# Side-chain swaps in a minibinder for a Mycobacteriales thioesterase

The target is a thioesterase from Mycobacteriales.

Target sequence: MAGLANDGYAFTATVPVRWSDMDAFGHVNHARMVTLMEEARIEWLLSAGEEYQPLIKSAMIVHVDIRYQAQLRHDDSPLRIGMWIKGFRSVDFTIGYEIRAAGPAAQQTKPACVASTQMAVVDIEAHSLRRLTPTEKNYLRQWSRDAAPRSEGS

Starting binder sequence: NAYELVNGKFGFFLPYEPTGPQDFSRWAHFFIREHGLTPEEYWEYRNRLVAEVRAKYGEPDPDDFDYEDDQ

Predicted structure:
Amino acid sequence: MAGLANDGYAFTATVPVRWSDMDAFGHVNHARMVTLMEEARIEWLLSAGEEYQPLIKSAMIVHVDIRYQAQLRHDDSPLRIGMWIKGFRSVDFTIGYEIRAAGPAAQQTKPACVASTQMAVVDIEAHSLRRLTPTEKNYLRQWSRDAAPRSEGS
Amino acid sequence: NAYELVNGKFGFFLPYEPTGPQDFSRWAHFFIREHGLTPEEYWEYRNRLVAEVRAKYGEPDPDDFDYEDDQ
């Protein structure tokens, strides 16, 4: 299980929720949840080592999906956001997210939110999509839950 | 409803899309700065590249992935 922690995440972030994140009913606003996911993603990918930066700097968000399984409130703060690579193709990869309350009454049960972000890999100078390199695919595999490809050479 | 709390039940699936440069995320601003773009150039490129990704792979399905790992 290279690259994943014992809980099956490549990275777990702890993100505080503020009162300003709440709607009038005391629940985390949908747009604010996207922002909280972004904080977690930034902590993971921009803090990754120098070898990952060419891939990360080429990645553009093209789609975000969030599935809410429970509502989150201020007293659920902080949130624990586990992330991994759900998969990749020739010109994209998808980050998975599982979001749990980690406040005083938190339970280690189902996530409150399950989400994904699709990241396109871009050659900005050519104004086009570009293919992941073999090295970049190896980086993504170490953060993936599913069976790794068999094609890595030495 | 995305905000409806259901004990043990699945909630609603709700995508999120920016509507213009005023909605750009911090990730978008890092990308813009790294590549010396204006926000307007980024918006145009993003919308074109999203269309290319959808033409190549179809509409996104967060529960369905095609891996290249055995090819």

Every structure and binding effect here is a computed estimate, and none has been measured.

## The edge strand and the helical face

Problem: After the binder swaps Tyr3Arg, Tyr42Asn and Tyr45Phe, how well does this candidate bind?

Solution: It is predicted to bind far less well than the starting design, which remains the reference. There, binder Tyr3 rests against target His30 and Gln71, Tyr42 covers target Met60, and Tyr45 hydrogen-bonds to target His127. The candidate cannot be placed reliably, so lost aromatic packing is only a possible cause.

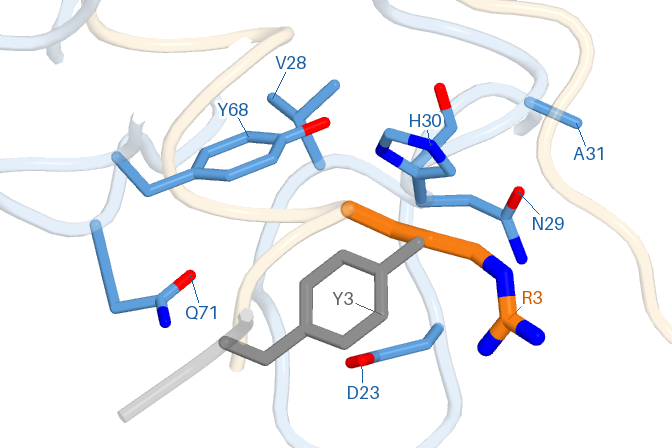
Tyr3Arg overlaid on the reference pose near target His30 and Gln71, with the old side chain gray, the new one orange and target residues blue. Here and below, any dashes link polar atoms that lie close in one sampled model; the description keeps to bonds found in a majority of the models.

Problem: Are Glu17Lys and Arg54Lys bad news for binding?

Solution: Yes, predicted binding suffers. In the reference, the binder's loop residue Glu17 hydrogen-bonds to target His63, which binder Arg54 only grazes. Reversing the glutamate's charge may spoil that bond, though no dependable pose confirms it.

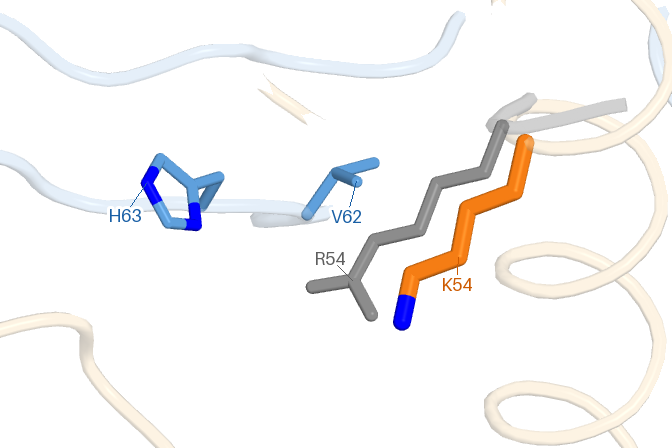
Arg54Lys beside target Val62 and His63.

Problem: Do Phe13Tyr and Tyr67Asn hurt binding?

Solution: No, modelled binding is essentially unchanged, and the reference stays. Either ring at binder strand position 13 lies against target Asp65. The pose shifts, and binder residue 67 trades its contacts with target Lys86 for a backbone hydrogen bond to target Arg141, perhaps an even exchange.

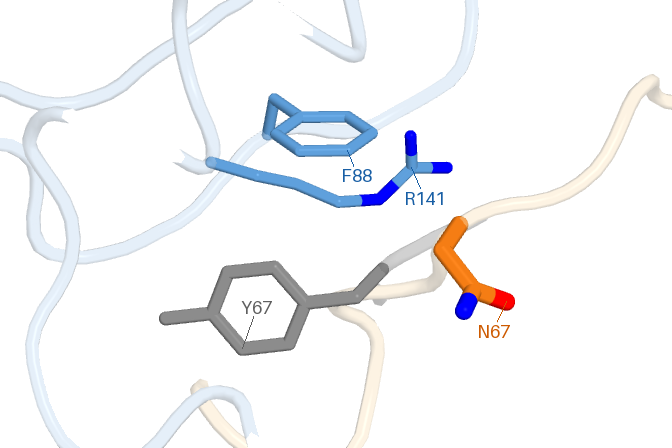
Tyr67Asn near target Phe88 and Arg141, with the old binder overlaid on the new pose.

Problem: How well does the binder hold on after Glu4Thr, Ser25Val and Leu49Asp?

Solution: Far less well, the prediction says, and its placement is uncertain. Binder Glu4 has no steady contact to lose, but valine cannot make Ser25's side-chain hydrogen bond to target Glu38. Leu49, on the binder's second helix, nestles among target Met60, Val122 and Leu129, where burying a charge is probably costly.

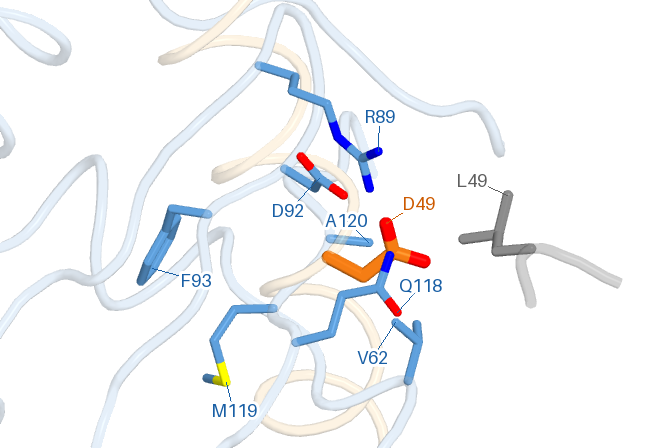
Leu49Asp overlaid on the reference pose, with target Val62, Asp92 and Ala120.

Problem: Honestly, do Tyr3Thr and Glu17Tyr spell trouble?

Solution: Yes, computed binding drops. These binder loop swaps remove a ring that lies on target His30 and a carboxylate that bonds to target His63. Without a trustworthy pose, either loss could be responsible.

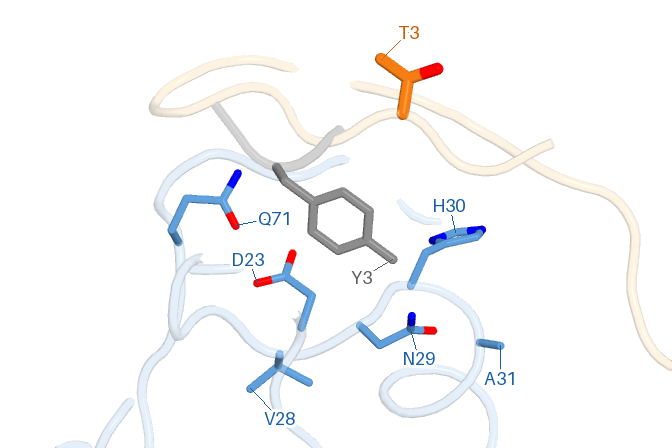
Tyr3Thr overlaid on the reference pose near target His30 and Gln71.

Problem: Do Tyr42Phe and Arg48Gln weaken binding?

Solution: Yes, they are predicted to, and no clear pose emerges. On the reference's second helix, Tyr42 touches target Met60 and Arg48 hydrogen-bonds to the backbone of target His127. Phenylalanine keeps the ring, while the shorter glutamine might miss that bond, but neither swap is tested alone.

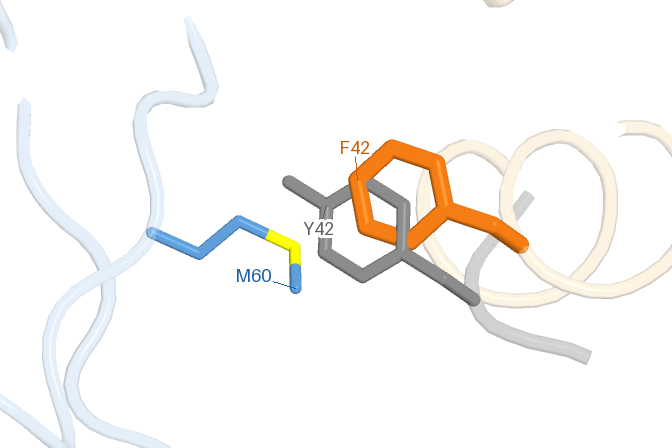
Tyr42Phe beside target Met60.

Problem: With Tyr3Leu and Arg46Leu, how does binding fare?

Solution: It is expected to weaken, and the new contacts are uncertain. Binder Arg46 lies across target Met60 and hydrogen-bonds to the backbone of target Ile61, a bond that leucine's side chain cannot make. Losing the binder's Tyr3 ring may also contribute.

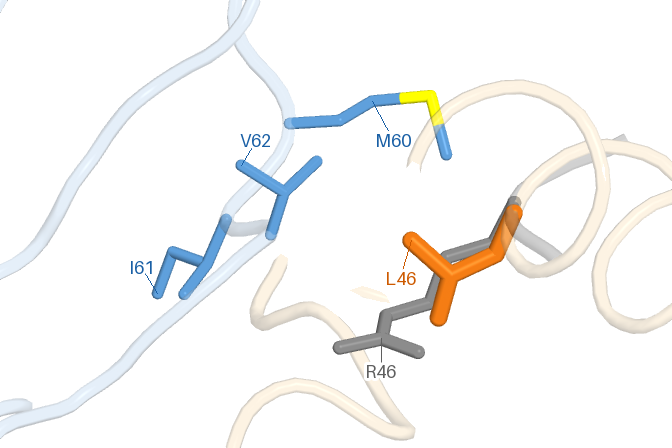
Arg46Leu beside target Met60, Ile61 and Val62.

## The outer loops and the hydrophobic patch

Problem: Are Ala2Thr and Phe65Asp bad news?

Solution: No, the prediction is neutral, and neither swap is kept. Binder position 2 has no lasting contact either way. In another binder loop, Phe65 leans on target Lys86 whereas Asp65 hardly reaches it, suggesting that this packing is dispensable.

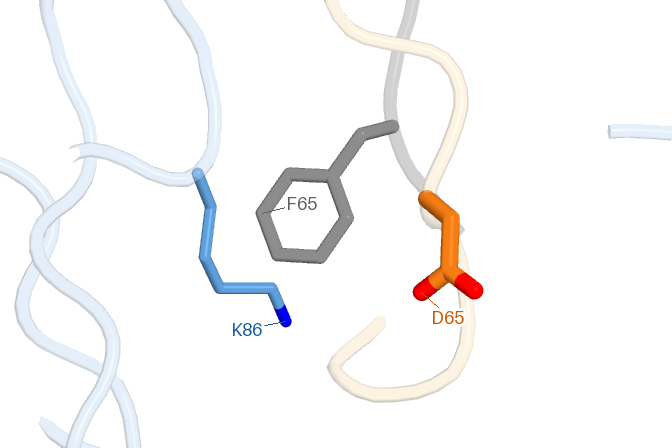
Phe65Asp near target Lys86, with the old binder overlaid on the new pose.

Problem: Do Phe31Tyr, Leu49Met and Phe65Gln harm binding?

Solution: No, computed binding holds about level, so the reference stands. On the binder's first helix, Tyr31 gives up Phe31's packing around target Met60 and Val122, while binder Gln65 leaves target Lys86. Binder Met49 keeps the hydrophobic contacts and adds target His127, which, with new contacts elsewhere, may compensate.

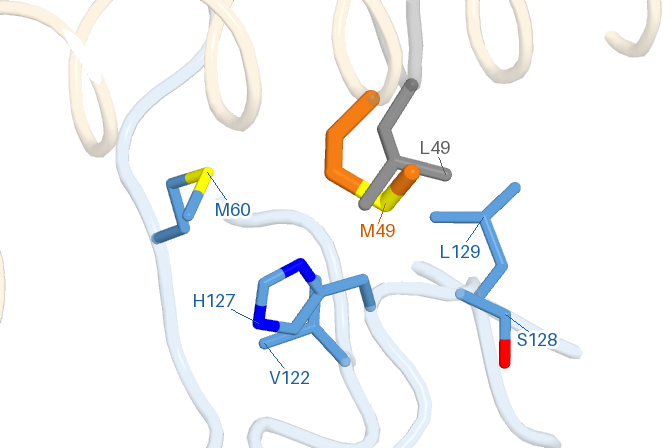
Leu49Met among target Met60, Val122, His127 and Leu129.

Problem: After Tyr16Glu and Phe65Glu, how well does the candidate bind?

Solution: Predicted binding is far weaker, with no reliable pose. Binder Tyr16 pairs backbone to backbone with target Val64 and sets its ring against target Ala31 and Val34. A charge on that nonpolar surface is the likelier culprit, since binder position 65 has already tolerated aspartate.

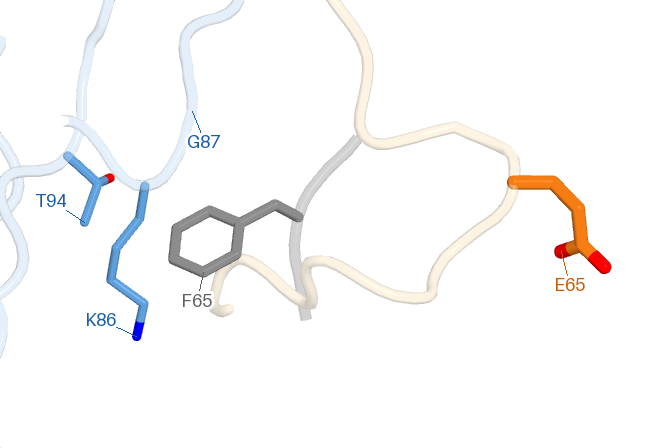
Phe65Glu overlaid on the reference pose near target Lys86, Gly87 and Thr94.

Problem: Are Tyr3Trp and Ser25Ala a setback?

Solution: Yes, modelled binding suffers. Alanine lacks the hydroxyl that links binder Ser25 to target Glu38, and tryptophan may fit awkwardly beside target His30. The pose is too uncertain to check either idea.

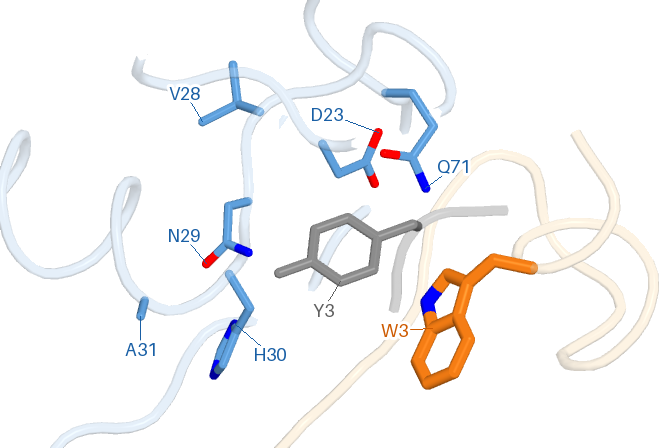
Tyr3Trp overlaid on the reference pose near target His30 and Gln71.

Problem: Do Phe12Pro, Tyr45Phe and Leu49Ile hurt binding?

Solution: No, they are predicted to help, and this candidate becomes the reference. Binder Phe45 gives up the hydrogen bond to target His127 and moves its packing from target Ile124 to Met60 and Val122, plausibly good partners for a nonpolar ring. Binder Ile49 retains leucine's contacts, while Pro12, lacking an amide hydrogen, loses the backbone pairing with target Tyr68. The pose also shifts, bringing binder Glu52 onto target Leu129, so no single swap earns the credit.

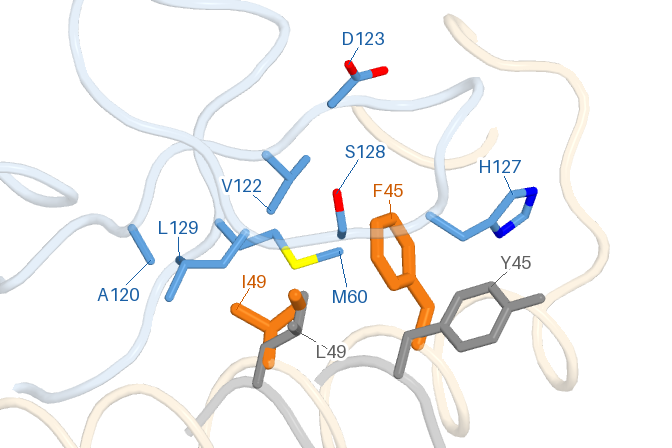
Leu49Ile and Tyr45Phe among target Met60, Val122, His127 and Leu129.

## The paired strands and their neighbours

Problem: How well does the new reference bind once Phe13Trp and Pro15Arg are added?

Solution: Better than before, by prediction, and both swaps carry forward. The old residues on this binder strand only skim the target. In a shifted pose, the broader Trp13 spans target Asp65, Ile66, Arg67 and Val114, while binder Arg15 lies along target His63 and forms a salt bridge with target Asp65. Added surface and complementary charge may both help.

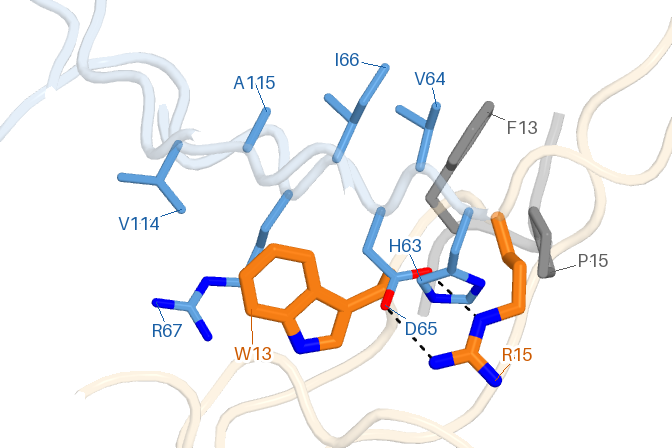
Phe13Trp and Pro15Arg beside target His63, Asp65, Arg67 and Val114.

Problem: Plainly put, are Arg46Ile and Ile49Gln bad news?

Solution: Yes, predicted binding falls. Binder Ile46 still touches target Met60 but loses arginine's hydrogen bonds to the target backbone at Ile61 and Val62. Binder Gln49 bonds to the backbone of target Leu129 but leaves Met60. That polar gain apparently cannot repay the losses.

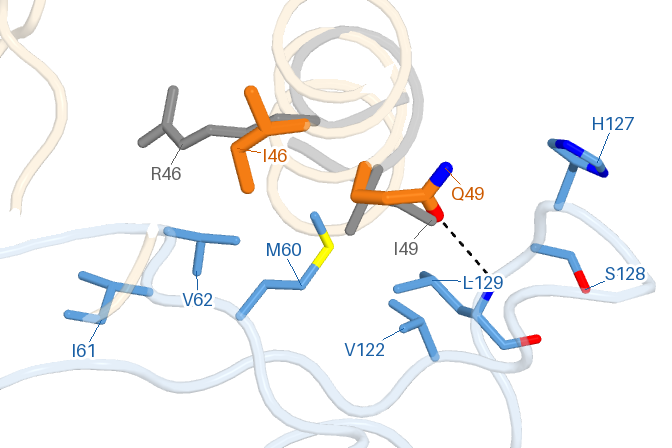
Ile49Gln and Arg46Ile near target Met60, Ile61, Val62 and Leu129.

Problem: Do Phe10Tyr and Phe65Arg cost any binding?

Solution: No, the computed result is about the same, and the reference stays. Either ring at binder loop position 10 merely brushes target Arg67. Binder residue 65 leaves target Thr94, and binder Arg15 loses its salt bridge to target Asp65. The contacts do not explain why these losses go unpunished.

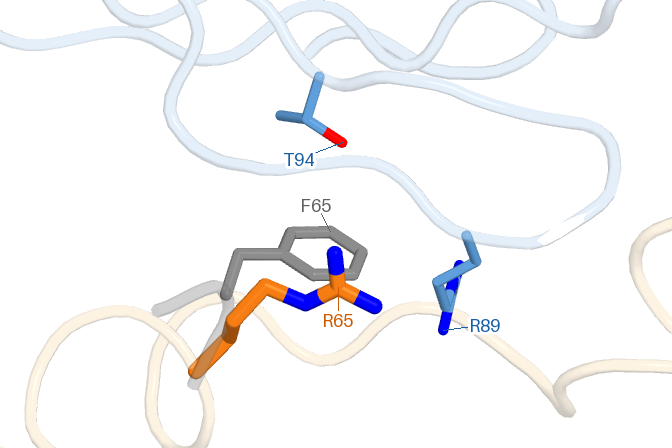
Phe65Arg near target Arg89 and Thr94, with the old binder overlaid on the new pose.

Problem: After Tyr16Phe and Phe65Pro, where does binding stand?

Solution: It is predicted to improve, making this the reference. Binder Phe16 keeps the backbone pairing with target Val64 and settles against target His30, Val34 and Ile66, a largely nonpolar site that may prefer a ring without a hydroxyl. Binder Pro65 makes little contact but might stiffen its loop, and the binder backbone at Gly11 and Pro12 gains hydrogen bonds to target Arg67. The swaps' contributions cannot be separated.

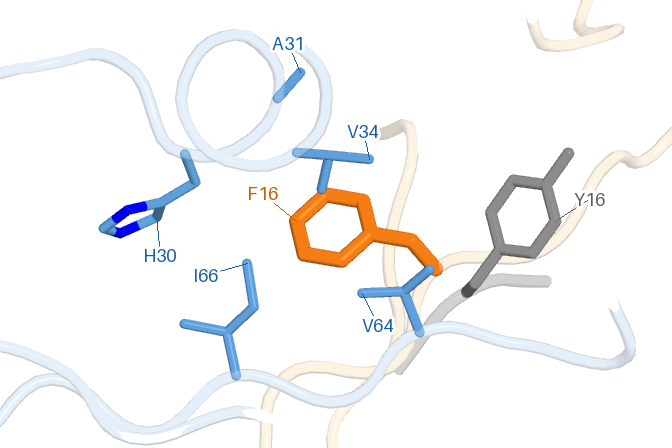
Tyr16Phe among target His30, Val34, Val64 and Ile66.

Problem: Do Phe31Leu and Tyr67Leu mean trouble?

Solution: Yes, modelled binding suffers badly. Binder Phe31 covers target Ser58 through Met60, Val122 and Ile124, whereas leucine meets only target Lys57. Binder Tyr67 pairs with the backbone of target Lys86, lies along the strand to Phe88 and hydrogen-bonds to target Thr94, whereas leucine scarcely engages. Both positions have changed in neutral candidates, so the damage may depend on leucine, the combination or the present reference.

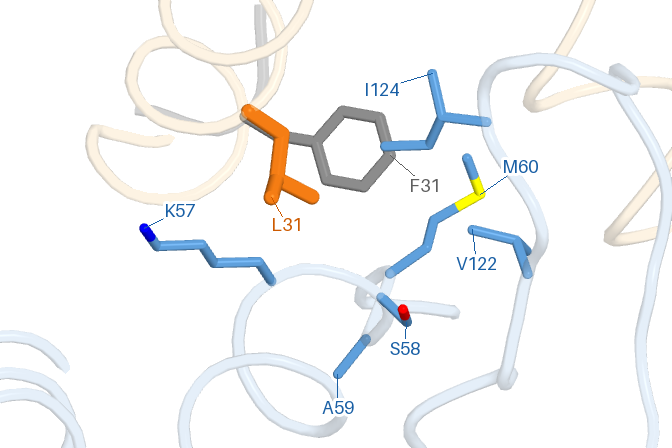
Phe31Leu near target Lys57, Met60, Val122 and Ile124.

Problem: Do Trp13Thr and Tyr57Leu hurt binding?

Solution: Yes, they hurt predicted binding. The binder's small Thr13 only grazes the target strand that tryptophan covers. On the binder's second helix, Leu57 touches target Arg89 but loses Tyr57's backbone hydrogen bond to it and its packing against target Val91. Reduced coverage at either site could explain the drop.

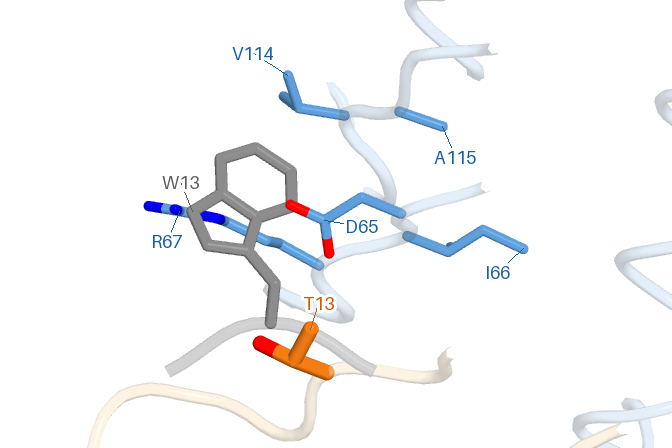
Trp13Thr beside target Asp65, Ile66, Arg67 and Val114.

## The whole interface

The best design carries Phe12Pro, Phe13Trp, Pro15Arg, Tyr16Phe, Tyr45Phe, Leu49Ile and Phe65Pro, and is predicted to bind far better than the start.

Its sequence: NAYELVNGKFGPWLRFEPTGPQDFSRWAHFFIREHGLTPEEYWEFRNRIVAEVRAKYGEPDPDDPDYEDDQ

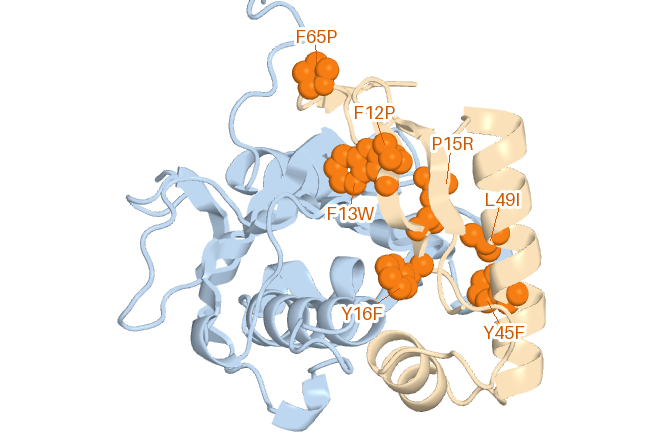
The final complex, with the target pale blue, the binder pale orange and side chains that differ from the start as orange spheres.

The predictions favor a binder strand paired with target Val64 and Ile66, carrying a broad aromatic at position 13, arginine at 15 and a nonpolar ring at 16. Over the target's Met60, Val122 and Leu129 patch, they favor hydrophobic binder residues such as Phe31, Phe45 and Ile49, with binder Arg46 bonding to the nearby target backbone. Binder Tyr57 and Tyr67 engage the target from Lys86 to Thr94, and binder Trp27 is extensively packed, though never varied.

Binder position 65 appears permissive. The predictions disfavor candidates with acids at binder positions 16 or 49, glutamine at 49, aliphatic replacements for Arg46, or leucine at both 31 and 67. Every candidate that replaces binder Tyr3, Glu17 or Ser25 also fares worse. Because the swaps always come in groups, each single-position preference remains an inference.